# Shaping a nanobody against an ABM domain-containing protein

The target, an ABM domain-containing protein from an Actinomycetes bacterium: MTTLQASADGIDRLAEEAEAAIPVRLPGEKGILVIGDRQSGKGIAITFWEDEQAMRESEEAANKLRSEIAEGSGSEIVGVERFEVLVDQRG

The starting nanobody: QVQLVESGGGLVQAGGSLRLSCAASGSDSFLNVMGWYRQAPGKERELVAAILENGYAEYADSVKGRFTISRDNAKNTVYLQMNSLKPEDTAVYYCNFNELVRRGGRIPAYAYWGKGTPVTVSS

The two are predicted to dock like this:
Amino acid sequence: MTTLQASADGIDRLAEEAEAAIPVRLPGEKGILVIGDRQSGKGIAITFWEDEQAMRESEEAANKLRSEIAEGSGSEIVGVERFEVLVDQRG
Amino acid sequence: QVQLVESGGGLVQAGGSLRLSCAASGSDSFLNVMGWYRQAPGKERELVAAILENGYAEYADSVKGRFTISRDNAKNTVYLQMNSLKPEDTAVYYCNFNELVRRGGRIPAYAYWGKGTPVTVSS
């Protein structure tokens, strides 16, 4: 999970940059969810992985991508955290 | 702008080995993924293997333990070592190069495909 702070117009730009990167799928990557609050400029990007090894082996590539998206959107990376999915119920 | 040069296919007996190579040039990416896909007659193109710049790789279940993907980053070249080949491996194999490129304030994605390398495994 990546938490970002964007400028006033930065949430739309963050979404555009994240969407543009989707065609390049990393080994073991299963998906991405990007959410944001246009009022505060806070964004959250969540990437999903086949397993912990895929996530850890992709960490360097993911860091490069996070930095490029933050630069392109005028955002600041506030934090990067890793979690195990306990419940995934989306319908 | 990215050019892919493939080599290595051909005809081989079941149980044999082949090594495919694909050299990429002209890339200006900050992130890329290289790999191999294959397409047998009457079937859809399927992923065989993909590899990150750090060497971490993913394989189709049908080739795990028999095929090994590797890359030489200095030459920007990807290799597929195919061992214990079976008639079911008969297909045209395509090199694939996917990249993200910094272009000013944007990071566009590009995909490139080789022309395809025929591999025939006789029984």
């Amino acid at each position: 999970m990546t938490t970002l702070q964007a400028s006033a117009d930065g949430i739309d730009r963050l979404a555009e940059e994240a969407e543009a990167a989707i065609p390049v799928r990393l080994p073991g990557e299963k998906g991405i969810l990007v959410i944001g609050d246009r009022q505060s400029g806070k964004g959250i990007a969540i990437t999903f992985w086949e397993d912990e090894q895929a996530m850890r082996e992709s960490e360097e590539a993911a860091n490069k991508l996070r930095s490029e998206i933050a630069e392109g959107s005028g955002s600041e990376i506030v934090g990067v955290e890793r979690f195990e999915v306990l419940v995934d119920q989306r319908g | 702008q990215v050019q892919l040069v493939e080599s290595g296919g051909g005809l081989v007996q079941a149980g044999g080995s082949l090594r495919l190579s694909c050299a990429a040039s002209g890339s200006d990416s900050f992130l890329n993924v290289m790999g191999w896909y294959r397409q047998a007659p009457g079937k859809e193109r399927e992923l065989v293997a993909a590899i990150l710049e750090n060497g971490y790789a993913e394989y189709a279940d049908s080739v795990k333990g028999r095929f090994t993907i590797s890359r030489d980053n200095a030459k920007n070249t990807v290799y597929l070592q195919m061992n214990s080949l079976k008639p079911e491996d008969t297909a045209v194999y395509y090199c694939n190069f996917n990249e993200l490129v910094r272009r000013g304030g944007r990071i566009p994605a590009y995909a490139y495909w080789g022309k395809g390398t025929p591999v025939t495994v006789s029984s």

The site spans a target loop, P23 to G28, and helical stretches from R13 to A21 and Q53 to G72. Numbering is sequential along each chain, not an antibody scheme. All structures and binding effects here are computed, not measured. Each trial changes the parent, the best nanobody so far.

## The target loop and its flanking helices

Does N54Y+L100P help or hurt? It hurts predicted binding badly. In the parent, CDR2's N54 hydrogen-bonds to the backbone of target E57, and CDR3's L100 rests on target A21 and V24. The variant has no reliable bound structure, and neither change can be blamed alone.

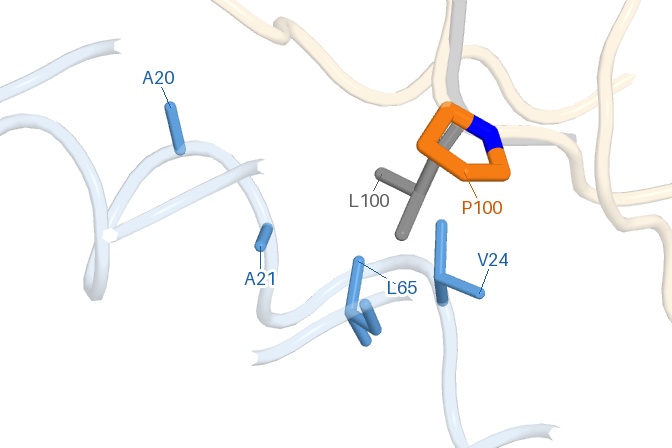
L100P beside target A20, A21, V24 and L65, with the old side chain gray, the new one orange and target residues blue. Throughout, dashed lines are the polar contacts of just the one model drawn; the discussion ignores those that don't recur across predictions.

Is L52N+A111S an upgrade? Yes, a predicted upgrade, and the pair becomes part of the parent. In CDR2, L52 touched target L26, P27 and S58, while N52 keeps only P27. Binder E53 gains a salt bridge to target K64, and binder N54 moves its hydrogen bond from target E57 to E60. Position 111 in CDR3 makes no lasting contact either way. CDR2 may be settling differently, though neither change is tested alone.

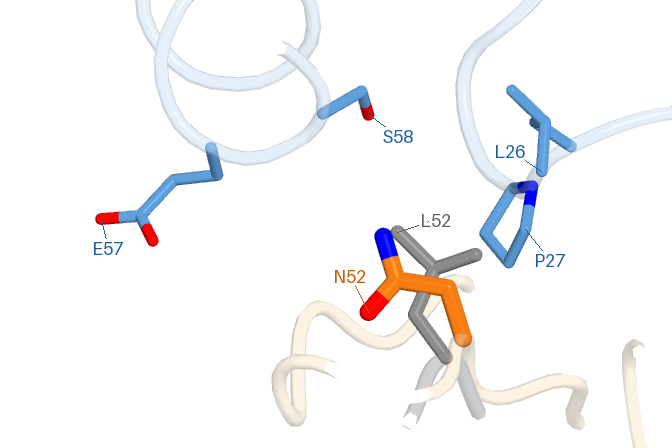
L52N with target L26, P27, E57 and S58.

What is the verdict on R102N: help, hindrance or neither? A major hindrance, by prediction. CDR3's R102 forms salt bridges with target E17 and E68, whereas asparagine manages only a hydrogen bond to E68. Linking these acidic helices probably takes both length and positive charge.

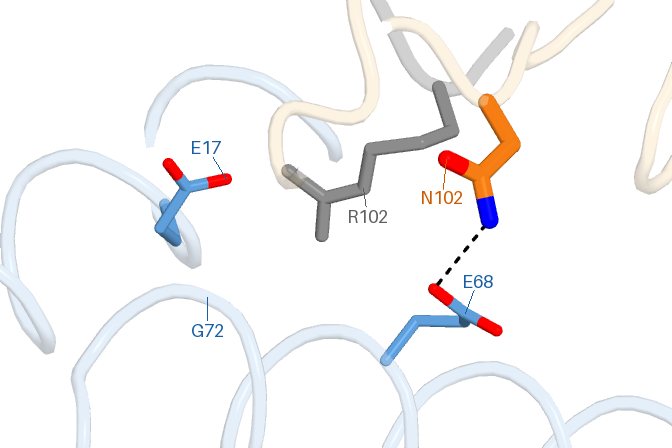
R102N with target E17, E68 and G72.

Suppose I51R goes in: what happens to binding? Predicted binding stays about where it was, and the parent keeps I51. Either side chain at this CDR2 position only grazes target P27, which may explain the tolerance despite small shifts in neighbouring contacts.

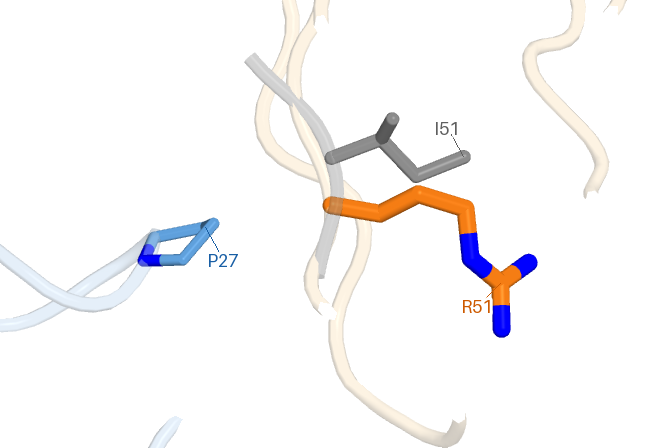
I51R near target P27.

Does L31N help or hurt? It is predicted to hurt greatly. CDR1's L31 lies against target L26 and A61. Asparagine stays on A61 and hydrogen-bonds to its backbone, but leaves L26. The new bond apparently cannot repay the lost hydrophobic contact.

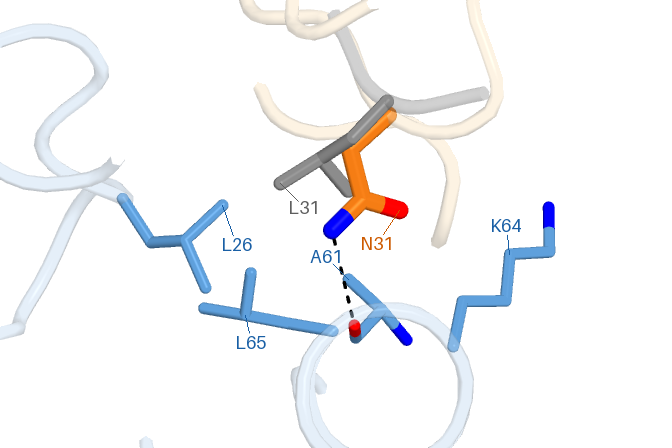
L31N with target L26, A61, K64 and L65.

Is V33D an upgrade? No, a steep predicted downgrade. CDR1's V33 sits on target L26 and P27, and with aspartate no dependable pose emerges. Burying a charge against these nonpolar residues is probably too costly.

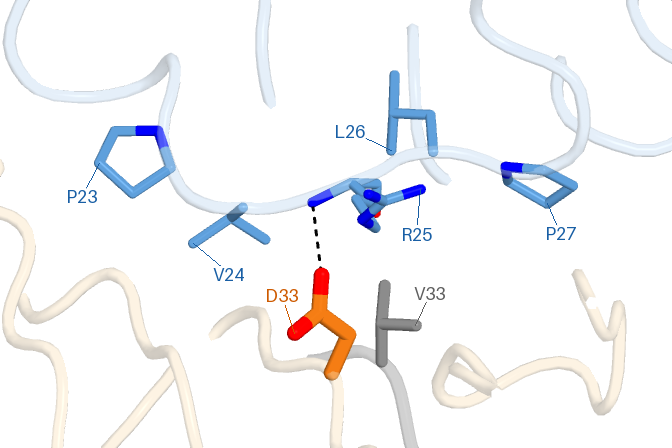
V33D against the target loop from P23 to P27.

## Around the helix from Q53 to G72

How should we judge N54D? As a predicted help, and it is carried forward. N54 touched and hydrogen-bonded to target E60. D54 nestles against target E57, S58 and E60 and hydrogen-bonds to the backbone of E59, E60 and A61. Binder N52 also gains a bond to target S58. A short carboxylate accepts bonds well from backbone NH groups, which seems to outweigh repulsion from E60.

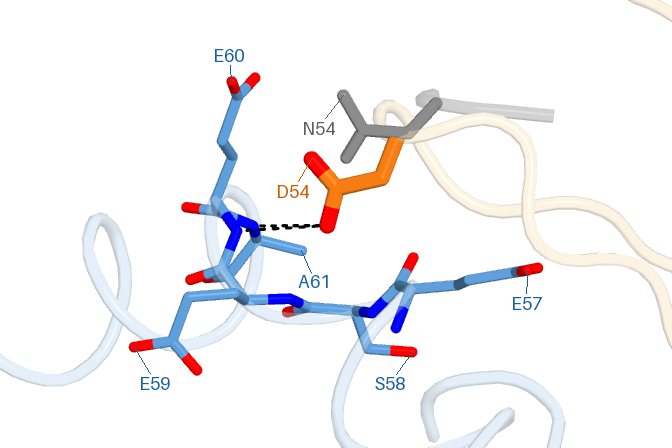
N54D with target residues E57 to A61.

What happens to binding with E53Y+A109V? Predicted binding falls sharply. The parent's E53 pairs with target K64, and its A109, in CDR3, touches target P23. The variant cannot be placed with confidence. Lost charge pairing, crowding at P23, or both could be responsible.

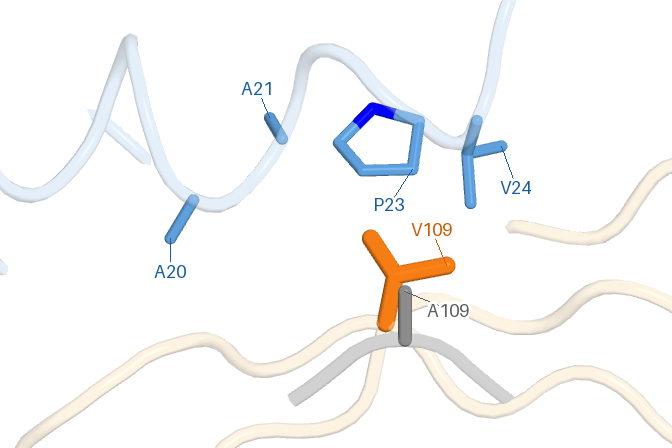
A109V with target A20, A21, P23 and V24.

Does Y56D help or hurt? It hurts heavily in the model. CDR2's Y56 spreads over target P27, Q53, A54 and E57. Aspartate touches only E57, a like charge, and the bridge from binder E53 to target K64 disappears too. This patch appears to suit a broad, uncharged ring.

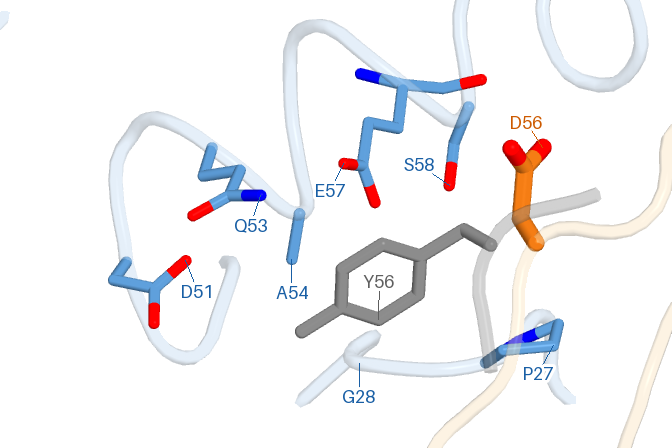
Y56D with target P27, Q53, A54 and E57.

Is D54E+R102K an upgrade? No, the prediction is far worse, although both charges are preserved. Binder E54 loses aspartate's backbone bonds yet remains near the negative target E60. Binder K102 keeps the salt bridge to target E68 but loses the one to E17, along with the bond to E68's backbone. Shape probably matters as well as charge, but the blame cannot be divided.

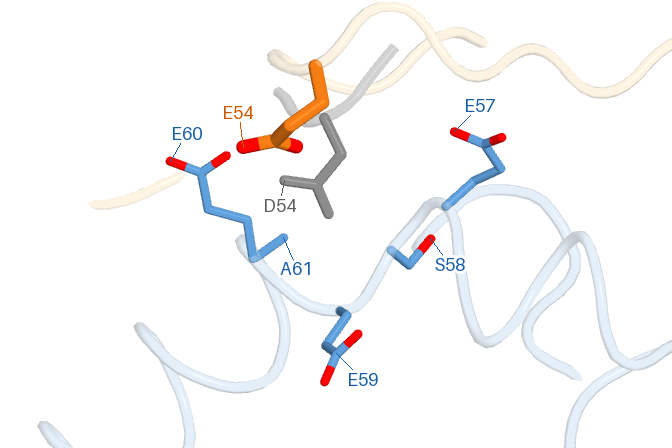
D54E with target residues E57 to A61.

## The nonpolar patch and its neighbours

Is L100Y a help, a hindrance or neither? A large predicted hindrance. Tyrosine keeps leucine's contacts with target A21 and V24, reaches L65 and hydrogen-bonds to the backbone of V24. Elsewhere, though, binder L31, N52 and E53 lose their links to target L26, S58 and K64 respectively. The larger ring may push the other loops out of place, despite some new salt bridges.

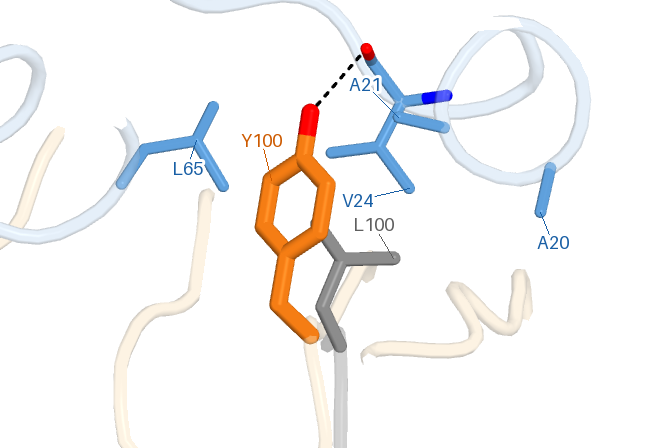
L100Y with target A20, A21, V24 and L65.

Suppose V33I is introduced: what does binding do? It is expected to decrease. Isoleucine touches target L26 and P27 just as valine does, so the contacts do not explain the loss. The space may be too snug for another carbon.

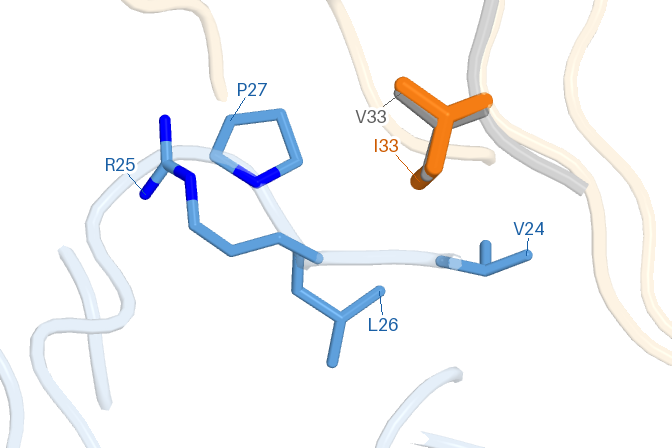
V33I with target V24, R25, L26 and P27.

Does V33R help or hurt? It hurts severely by prediction. Valine's seat on target L26 and P27 gives way to no credible bound arrangement. With aspartate and isoleucine also faring worse, the position seems to need something both small and nonpolar.

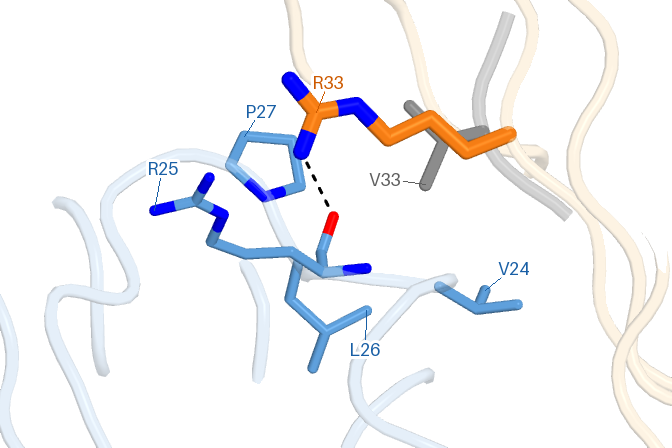
V33R with target V24, R25, L26 and P27.

Is N52D+E53D an upgrade? No, a large computed downgrade. Binder D52 still touches target P27 and bonds to S58, and binder D53 still pairs with target K64. Their neighbour D54, however, loses its contacts with target E57 and S58 and its bond to the backbone of E59, while gaining contact with A61. Three consecutive aspartates may strain CDR2, though the two changes are not separated.

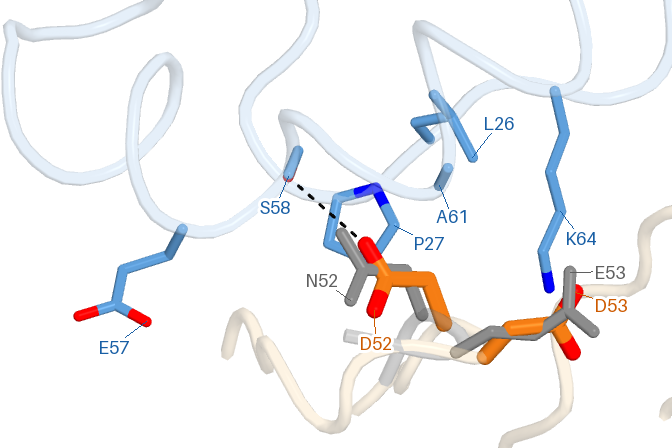
N52D+E53D with target L26, P27, S58 and K64.

## The edges of the interface

What is the verdict on P108K? A predicted help, and it joins the parent. Neither proline nor lysine at this CDR3 position holds a steady target contact. However, binder I107 gains a hydrogen bond from its backbone to target E17, and binder V33 reaches target V24. Removing proline may let the loop settle better, and positive charge may suit the acidic surroundings.

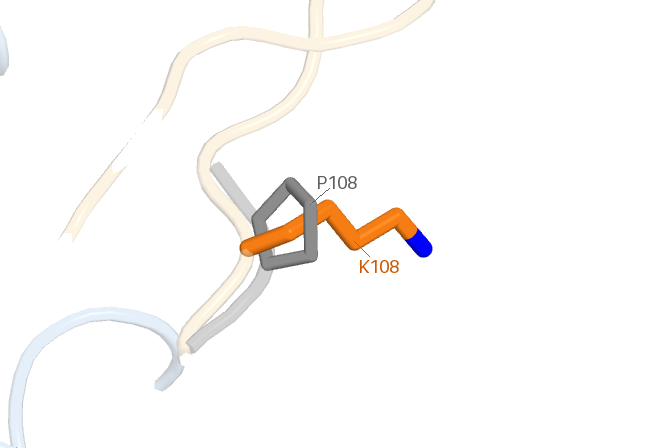
P108K, with no target residue close enough to draw.

What happens to binding if F30R is added? Predicted binding decreases. CDR1's F30 lies on target L65 and E68. Arginine forms salt bridges with target E68 and E71 but leaves L65. Exposed charge pairs are probably worth less here than covering that leucine.

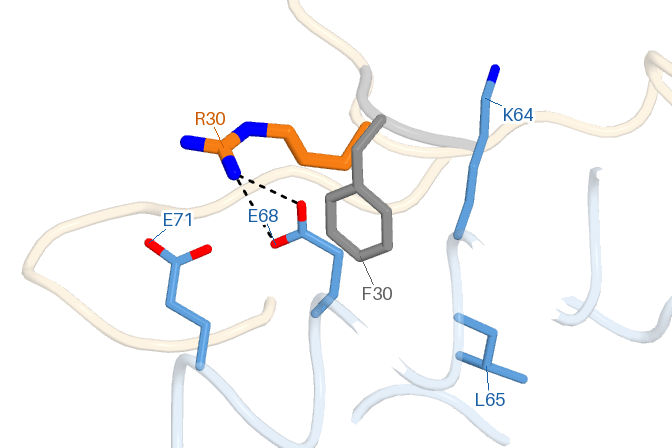
F30R with target K64, L65, E68 and E71.

Does G104D help or hurt? Neither, by prediction, so the parent keeps glycine. This CDR3 position makes no persistent target contact with either residue, which fits the lack of effect.

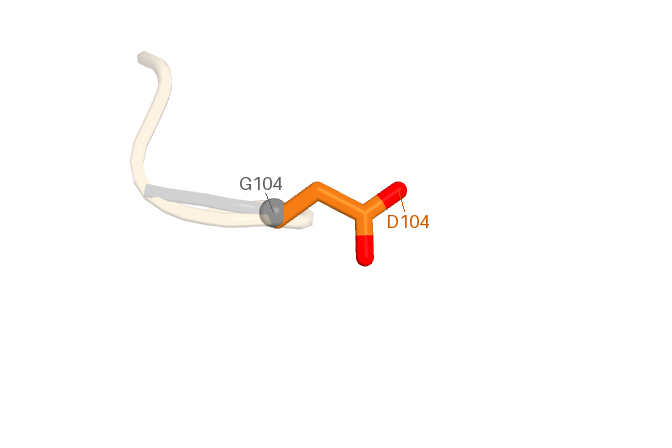
G104D, with no target residue near enough to show.

## The whole interface

The best design carries L52N+A111S+N54D+P108K. It has a confidently modelled interface and is predicted to bind far better than the start.

Its sequence: QVQLVESGGGLVQAGGSLRLSCAASGSDSFLNVMGWYRQAPGKERELVAAINEDGYAEYADSVKGRFTISRDNAKNTVYLQMNSLKPEDTAVYYCNFNELVRRGGRIKAYSYWGKGTPVTVSS

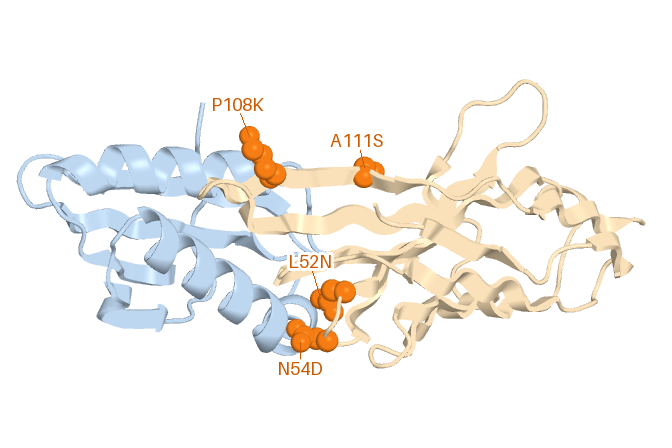
The final complex, with the target pale blue, the binder pale orange and side chains that differ from the start as orange spheres.

The predictions favor a closely fitted nonpolar centre. On the binder, that means valine at 33 against the target's V24, L26 and P27, leucines at 31 and 100, phenylalanine at 30 over target L65, and tyrosine at 56 across target P27 and the adjoining helix.

Around it, they favor precisely placed polar groups: aspartate at 54 against the backbone of target E59 to A61, N52 bonding to target S58, E53 pairing with target K64, and arginine at 102 spanning target E17 and E68. Lysine is preferred to proline at 108, apparently indirectly. The binder's E58 and R106 also pair with target R25 and E16, but were never varied.

Positions 51 and 104 tolerate the changes tried. Elsewhere, the predictions argue against charge at 33 or negative charge at 56, extra bulk at 33 or 100, and giving up hydrophobic contact for a new hydrogen bond or salt bridge.